# Design review: a three-helix minibinder against a DUF1579 domain-containing protein

The target is a DUF1579 domain-containing protein from Holophagaceae.

Target sequence: MRAALLALPCLLALPAMAQKPKTAPRTVESTQEAKIEWDGEWSLHASQSDKIDEQIEAHLKDQNFAMKLYWKKKLQTACRSFSKLDILAGDGFSVTMGKERPIDTPSDGTESDWKRSDDEKFKATLTRNGPTMIQTLTGDGFTLKQVYSMRKDGNSLALQVTYTHPKLDNPFSYKLVFKRND

Starting binder, 69 residues: MEIEDAKSIRELLRELIRAIRNGEIDLDILENYLIKLIDFRFDTDEDSDEMDELINAVDEKYEKRKKKQ

In silico complex, binder last:
Amino acid sequence: MRAALLALPCLLALPAMAQKPKTAPRTVESTQEAKIEWDGEWSLHASQSDKIDEQIEAHLKDQNFAMKLYWKKKLQTACRSFSKLDILAGDGFSVTMGKERPIDTPSDGTESDWKRSDDEKFKATLTRNGPTMIQTLTGDGFTLKQVYSMRKDGNSLALQVTYTHPKLDNPFSYKLVFKRND
Amino acid sequence: MEIEDAKSIRELLRELIRAIRNGEIDLDILENYLIKLIDFRFDTDEDSDEMDELINAVDEKYEKRKKKQ
Repeated sequence: MRAALLALPCLLALPAMAQKPKTAPRTVESTQEAKIEWDGEWSLHASQSDKIDEQIEAHLKDQNFAMKLYWKKKLQTACRSFSKLDILAGDGFSVTMGKERPIDTPSDGTESDWKRSDDEKFKATLTRNGPTMIQTLTGDGFTLKQVYSMRKDGNSLALQVTYTHPKLDNPFSYKLVFKRND
Repeated sequence: MEIEDAKSIRELLRELIRAIRNGEIDLDILENYLIKLIDFRFDTDEDSDEMDELINAVDEKYEKRKKKQ
């Protein structure tokens, strides 16, 4: 039935298509992340990971004593290492850092609430930059950007964390490397 | 340090500055106050001569040596 009607050009067509009904341009339905196997338990590889406290000290080396004491406390509270990382990827990206509550973020970028075990409240979003997964956590006046990248062997991943605050002149960042458990 | 009669933030700052300069405050107690006061300054974006003086007093008392040019 449709074909005959499409022969009525004026266009009619179907909705006019120019467009013709639905030249389904679905080109982006496929996802590249489907190729990367995120799911599972991952263990911290300490020797390939930054020592967060050393990175904090280096980052603050030019601050005066009062501000160094302030920022050290804030960065240590916001940026903690953990020995285990659990990932469940599906409709979105769910990450559990050690014994913390899961950070659940939908794939459509919808903001979700996350309450850390110390009752600090965050808004969390997921974005994707090619094969990397980025969870952005917005806290009270600061942002943690958590970038997950799978290494080529598929059995190790890097987590790059960047802490940003308007009153901190340069963002603080560090990298943790995790290996897939058997 | 014993700041027994914190009446207002401005008065608290002046008492802390005096206590720091006189060596009358433990660093642990100072840390707690300093973090809260800097949080307040950042949250309110308030420009305060007393807060600048507090930061300077802490730096002068606890910096091990002067910075080089």

All structures here are models, and each effect was worked out by comparing the interface scores a structure predictor gave; nothing was measured.

## I20V + I35V + F42Y

Carrying I20V + I35V + F42Y, the binder was predicted to attach to the target more firmly than the starting design, so all three swaps entered the baseline. Residue 20, on helix 1, had no steady contact with the target before or after. On helix 2, Val35 kept the contacts Ile35 had made with the target's Tyr70 and Lys73. The visible change was at 42, also on helix 2. Phe42 had lain against Met67, Tyr70, Trp71 and Lys167, while Tyr42 kept only Tyr70 and Lys167. A plausible reason is that tyrosine, aromatic but partly polar, suits a spot shared by a ring and a lysine. The three swaps came together, though, so none can be credited alone.

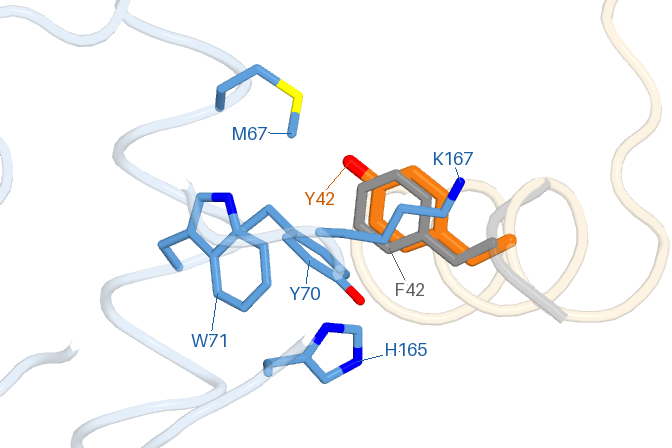
Close-up of F42Y, with the old side chain in gray, the new one in orange, and the target's Met67, Tyr70, Trp71, His165 and Lys167 in blue. Throughout, dashed lines are the polar contacts of just the one model drawn; the text follows the consensus of the predictions, so the two can differ.

## L27Q + Y62F + E63L

L27Q + Y62F + E63L seemed to diminish affinity in the prediction, by a plain margin, and the baseline stayed as it was. All three positions lie near the target's Phe65. Leu27, on helix 2, had rested against that ring, and Gln27 only grazed it. On helix 3, Phe62 still met Phe65 as Tyr62 had, while Leu63 lost the slight contact Glu63 had made. Polar glutamine is probably a poorer partner for an aromatic ring than leucine, but the variant doesn't separate that from the other two swaps.

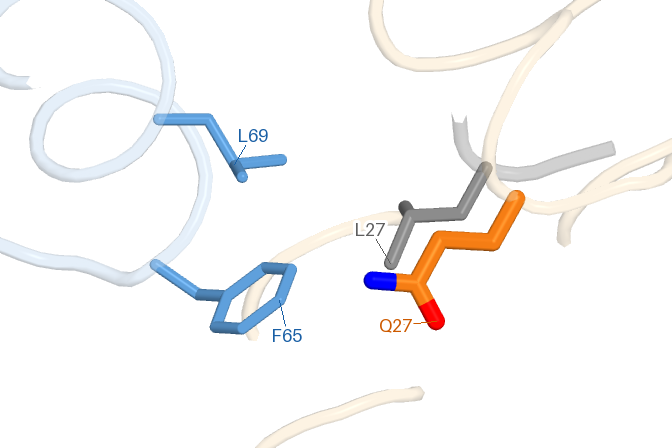
Close-up of L27Q beside the target's Phe65 and Leu69.

## L27V + L34I + Y62S

L27V + L34I + Y62S, on helices 2 and 3 of the binder, was computed to weaken binding to the target by a large margin. The baseline was kept. In it, Leu27 and Tyr62 both lay against Phe65, and Leu34 had light contact with Ala66, Leu69 and Tyr70. The model could not place the variant reliably, so its new contacts can't be read. Serine is much smaller than tyrosine and has no ring, which may have cost cover over Phe65. How much each swap contributed is unknown.

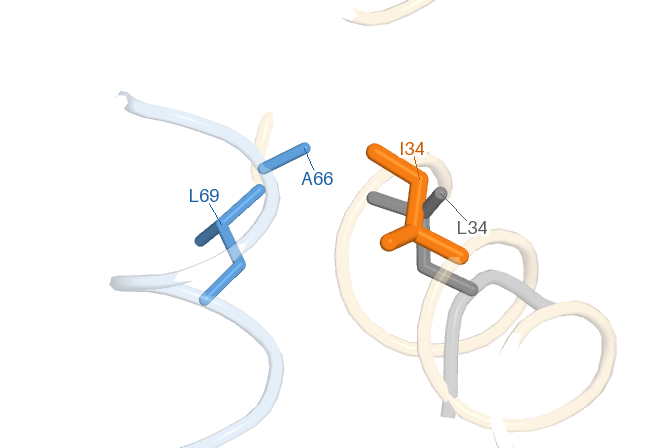
Close-up of L34I beside the target's Ala66 and Leu69.

## D45N

Carrying D45N, the binder was predicted to attach to the target with about equal firmness, and the swap was not carried forward. Asp45 sits in the loop after helix 2. In the baseline model it had only marginal contact with the target's Lys167, and Asn45 had the same. Aspartate can offer a lysine an opposite charge and asparagine can't, but with so slight a contact there was probably little to lose.

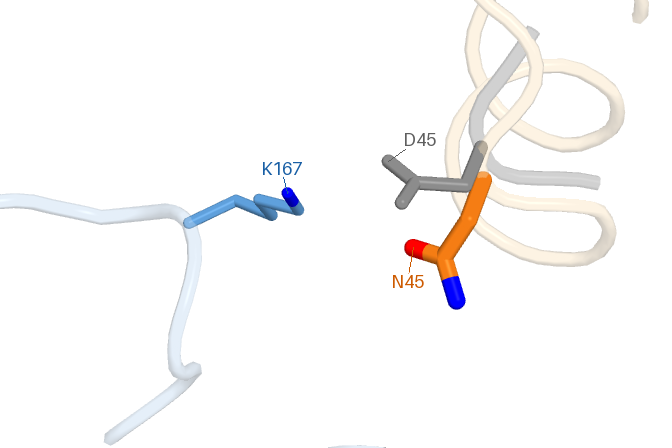
Close-up of D45N beside the target's Lys167.

## I38F

I38F seemed to diminish affinity sharply in the prediction, so Ile38 stayed. This helix 2 residue had rested against the target's Met67 and Tyr70. With phenylalanine there, the predictor no longer gave a trustworthy placement of the binder. The likeliest reading is one of size: the larger ring may not fit the space that isoleucine filled. Because this was a single swap, the predicted loss belongs to it alone.

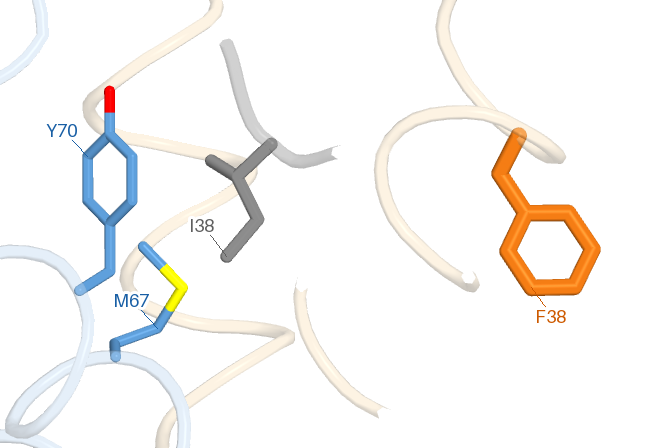
Close-up of I38F beside the target's Met67 and Tyr70, with the variant laid onto the earlier design's pose.

## E31I

E31I, on helix 2 of the binder, was computed to leave binding to the target about as it was, and the baseline kept Glu31. Glu31 had only light contact with the target's Leu69 and Lys73. Ile31 lay firmly against both, and the binder's Leu34 also settled on Leu69. Those extra contacts brought no clear predicted gain. Perhaps the greasy contact with Leu69 was offset by losing a negative charge near Lys73.

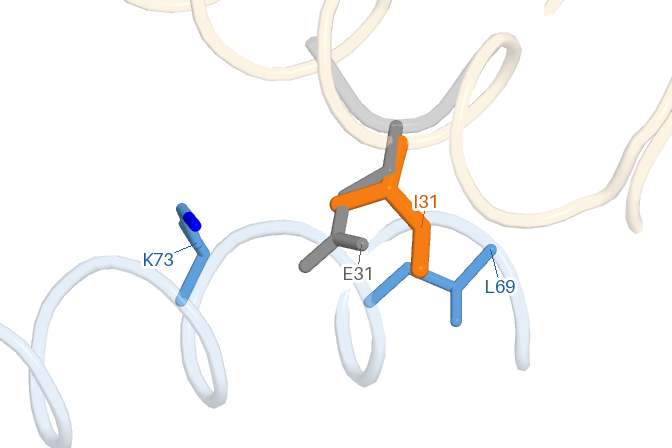
Close-up of E31I beside the target's Leu69 and Lys73.

## Y62R

Carrying Y62R, the binder was predicted to attach to the target far less firmly, and the baseline was unchanged. Tyr62, on helix 3, lay against the target's Phe65, and so did Arg62. The surroundings shifted: the binder's Glu31 now met Phe65 and Leu69, while Val58 lost Ala66. Arginine swaps a neutral aromatic side chain for a charged, flexible one, which probably suits the Phe65 ring less well. Touching the same residue was clearly not enough to hold the prediction up.

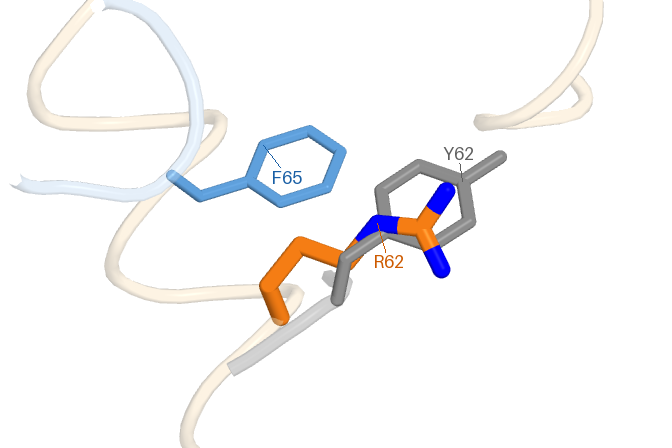
Close-up of Y62R beside the target's Phe65.

## D59W

D59W seemed to diminish affinity by a large margin in the prediction, and Asp59 remained. From helix 3, Asp59 had rested against the target's Asn64 and hydrogen-bonded to the backbone of Phe65 and Ala66. The variant's pose was too uncertain to say what Trp59 touched. Tryptophan is far bulkier than aspartate, so crowding is a reasonable guess, along with the loss of the acid's hydrogen bonds.

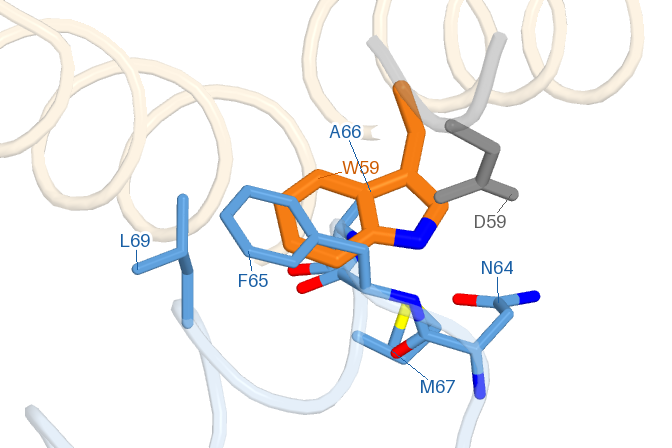
Close-up of D59W beside the target's Asn64, Phe65, Ala66, Met67 and Leu69, with the variant laid onto the earlier design's pose.

## L34I + D39Q + D45N

L34I + D39Q + D45N, spanning helix 2 and the loop after it, was computed to weaken binding to the target by a large margin. None of the swaps was kept. On paper, some contacts improved: Ile34 lay closer against Ala66 and Leu69, and Glu31 met Leu69. Gln39 hydrogen-bonded to Tyr70 and Lys74, where Asp39 had bonded to Tyr70 and formed a salt bridge with Lys74. Losing that charge pairing may explain part of the drop. D45N alone had been about neutral, so suspicion falls on L34I, D39Q or the combination.

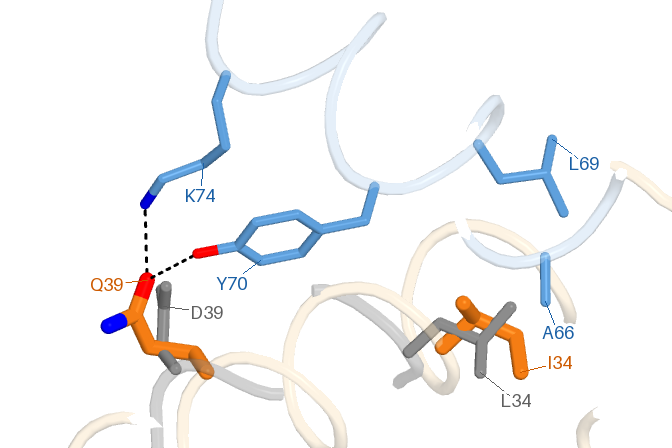
Close-up of L34I and D39Q beside the target's Ala66, Leu69, Tyr70 and Lys74.

## D39N

Carrying D39N, the binder was predicted to attach to the target less firmly, by a plain margin, so Asp39 stayed. Asn39, on helix 2, kept a hydrogen bond to the target's Tyr70 and made another to Lys74, but the salt bridge to Lys74 was gone. Asparagine is close to aspartate in size and differs mainly in charge. This single swap therefore suggests that the negative charge facing the lysine matters.

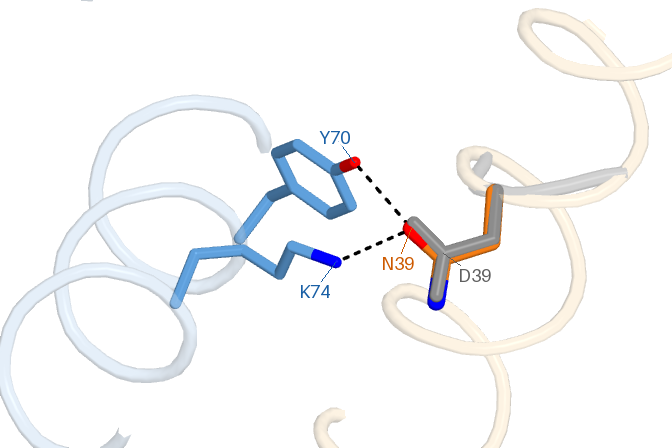
Close-up of D39N beside the target's Tyr70 and Lys74.

## L27T + Y62I + E63V

L27T + Y62I + E63V seemed to diminish affinity heavily in the prediction, and the baseline held. Thr27 lost Leu27's contact with the target's Phe65, and Val63 lost the faint one from Glu63. Ile62 still lay against Phe65. Elsewhere, Glu31 met Leu69 and Val58 let go of Ala66. Less cover around Phe65 may be the cause, since threonine is smaller and more polar than leucine, but the three swaps can't be told apart.

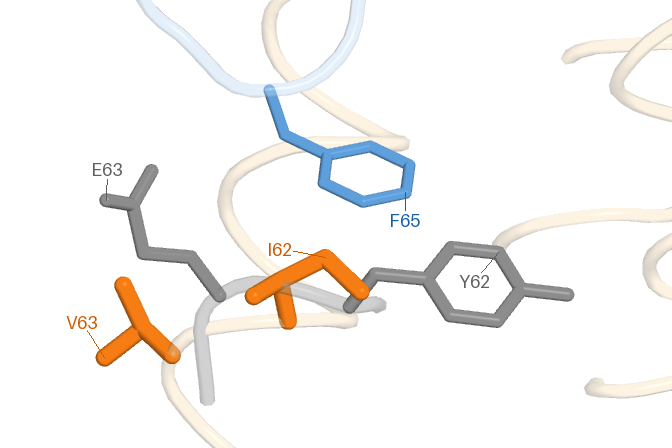
Close-up of Y62I and E63V beside the target's Phe65.

## E31M + D39E + D45L

E31M + D39E + D45L, on helix 2 and the loop after it, was computed to weaken binding to the target by a large margin. The baseline kept its residues at all three positions. Glu39 preserved the negative charge of Asp39 on a longer side chain, while Met31 and Leu45 each replaced an acid with a greasy group. The model gave no dependable pose, so the contacts don't show which change did the harm.

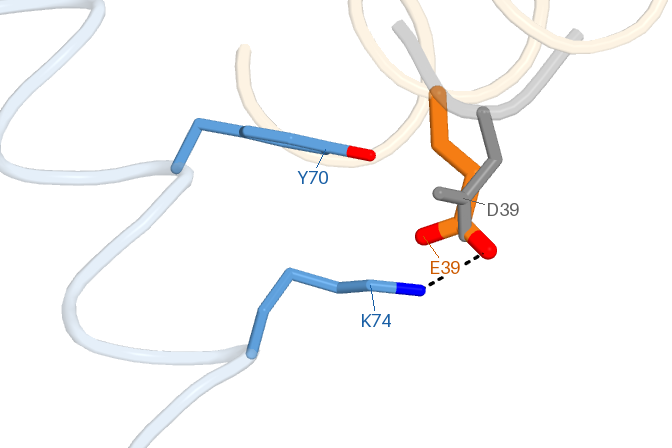
Close-up of D39E beside the target's Tyr70 and Lys74.

## D59T

Carrying D59T, the binder was predicted to attach to the target far less firmly, and Asp59 was retained. Thr59 touched Ala66 but lost Asp59's contact with Asn64 and its hydrogen bonds to the backbone of Phe65 and Ala66. The neighboring Val58 lost Phe65 and Ala66 as well, while Leu34 and Tyr62 moved onto Leu69. Threonine is polar but shorter in reach, which may be why those hydrogen bonds were not replaced.

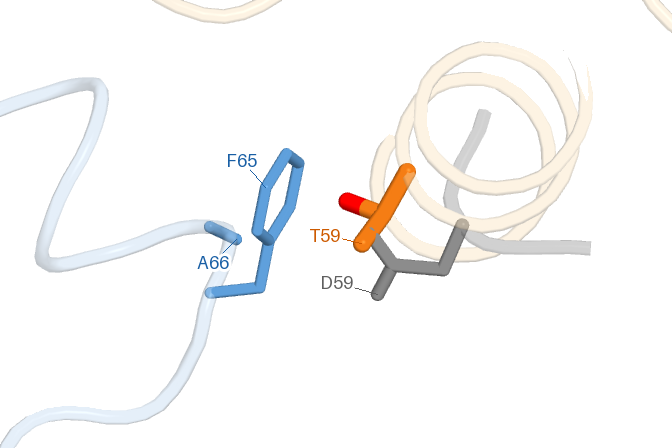
Close-up of D59T beside the target's Phe65 and Ala66, with the old binder laid onto the new pose.

## Y42L + D45E + I55L

Y42L + D45E + I55L seemed to diminish affinity in the prediction, by a plain margin, and was set aside. Leu42 touched the same target residues as Tyr42, namely Tyr70 and Lys167. Glu45 formed a salt bridge with Lys167 where Asp45 had made only marginal contact. On helix 3, Leu55 nearly lost Ile55's contact with Ala66. The added salt bridge did not make up for the rest, which may include the loss of tyrosine's polar, aromatic character at 42.

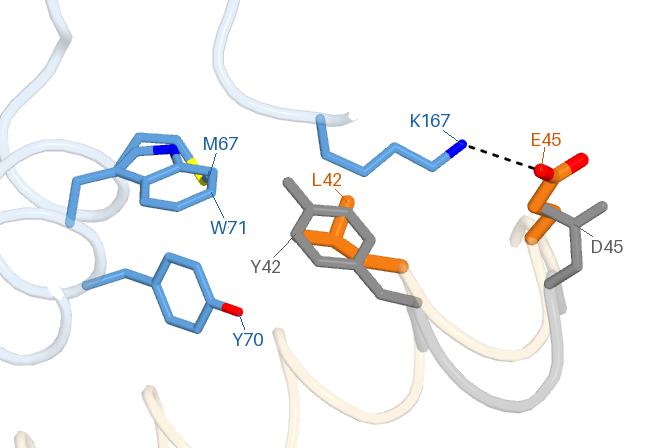
Close-up of Y42L and D45E beside the target's Met67, Tyr70, Trp71 and Lys167.

## Y42M + I55V + D59L

Y42M + I55V + D59L, on helices 2 and 3 of the binder, was computed to weaken binding to the target by a large margin, leaving the baseline in place. Met42 gained Trp71, and the binder's own backbone there hydrogen-bonded to Lys167. Glu31 formed a salt bridge with Lys73, and Leu34 met Leu69. Against that, Val55 had no steady contact, Val58 lost Phe65 and Ala66, and Leu59 lay against those two residues without Asp59's hydrogen bonds. Leucine cannot make such bonds through its side chain, a likely part of the loss.

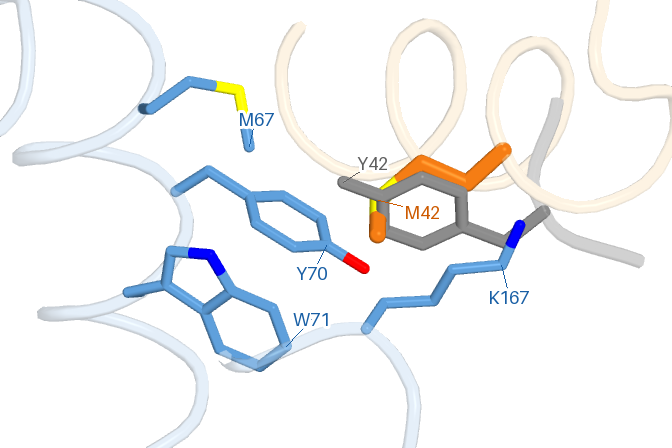
Close-up of Y42M beside the target's Met67, Tyr70, Trp71 and Lys167.

## D59N

Carrying D59N, the binder was predicted to attach to the target more firmly, and Asn59 joined the baseline. It kept the contact with the target's Asn64 and the hydrogen bonds to the backbone of Phe65 and Ala66, and it added a hydrogen bond to Asn64 itself. The two side chains are nearly the same size, so the gain probably comes from exchanging a charged acid for a neutral amide that pairs well with another amide.

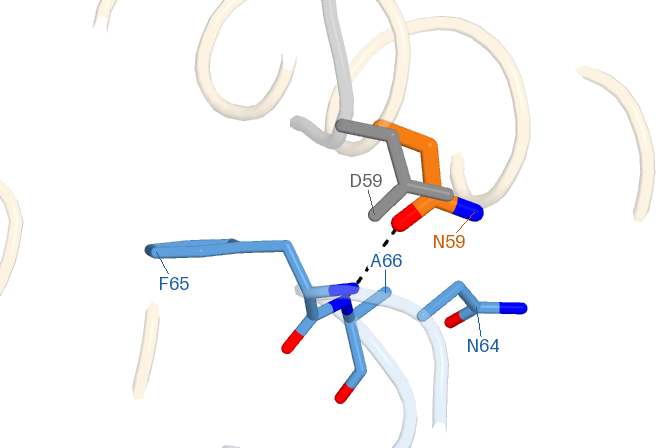
Close-up of D59N beside the target's Asn64, Phe65 and Ala66.

## L27V + D39W + V58I

L27V + D39W + V58I seemed to diminish affinity by a large margin in the prediction, and the baseline stood. Leu27 had lain against the target's Phe65, Val58 against Phe65 and Ala66, and Asp39 had bonded to Tyr70 and paired with Lys74. No reliable pose came back for the variant. Tryptophan at 39 is bulky and has no negative charge for Lys74, which may have contributed, but the swaps were not tested apart.

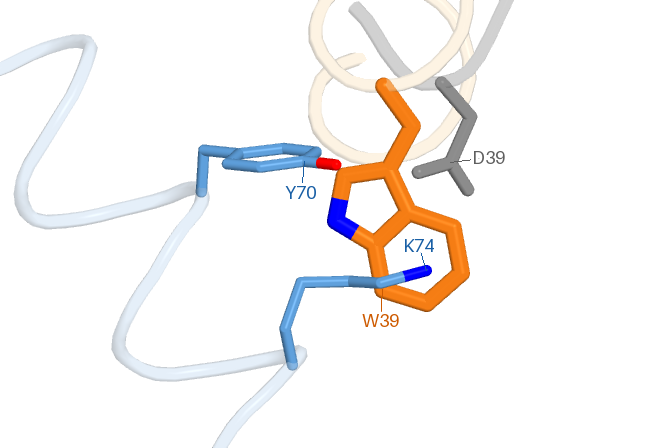
Close-up of D39W beside the target's Tyr70 and Lys74, with the variant laid onto the earlier design's pose.

## The final design

The best-ranked design was the starting binder plus I20V + I35V + F42Y + D59N.

Final binder: MEIEDAKSIRELLRELIRAVRNGEIDLDILENYLVKLIDFRYDTDEDSDEMDELINAVNEKYEKRKKKQ

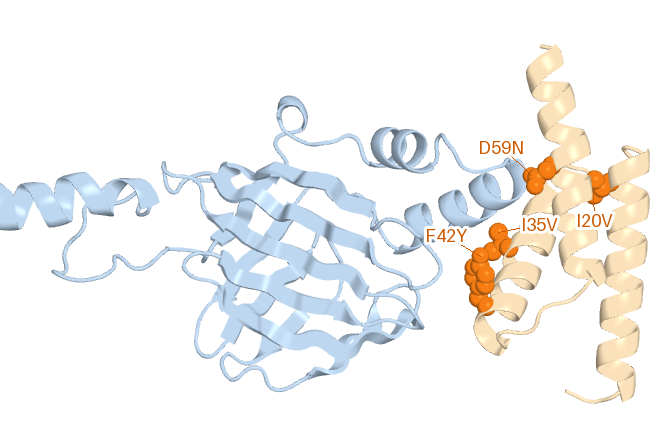
The whole final complex, with the target in pale blue, the binder in pale orange, and the side chains that differ from the start shown as orange spheres.

## What this target wants from a binder

The predictions favor a binder that lays helices 2 and 3 along the target's stretch from Asn64 to Lys74, with a further contact at Lys167.

Position 59 gave the clearest lesson. It favors a compact side chain that can hydrogen-bond to Asn64 and to the backbone of Phe65 and Ala66. Asparagine was predicted best and aspartate next. Threonine and tryptophan each fell far behind, and leucine did so in company.

Position 39 favors aspartate, whose charge faces Lys74. Asparagine alone was predicted weaker. Glutamine, glutamate and tryptophan appeared only in losing combinations, so their own effects are less certain.

Position 38 favors isoleucine against Met67 and Tyr70, and phenylalanine there is best avoided. Position 62 favors tyrosine against Phe65. Arginine alone was predicted far weaker, while phenylalanine, serine and isoleucine failed only alongside other swaps.

Leucine at 27 and 34, isoleucine at 55 and valine at 58 are sensible to keep, though their replacements were never tested alone. Tyrosine at 42 came in with a favorable set, and leucine and methionine there sat in unfavorable ones, so the case for it is suggestive rather than settled.

Positions 31 and 45 look more forgiving: E31I and D45N each changed little.

Above all, counting contacts is a poor guide here. Several variants gained contacts and were still predicted to bind less well.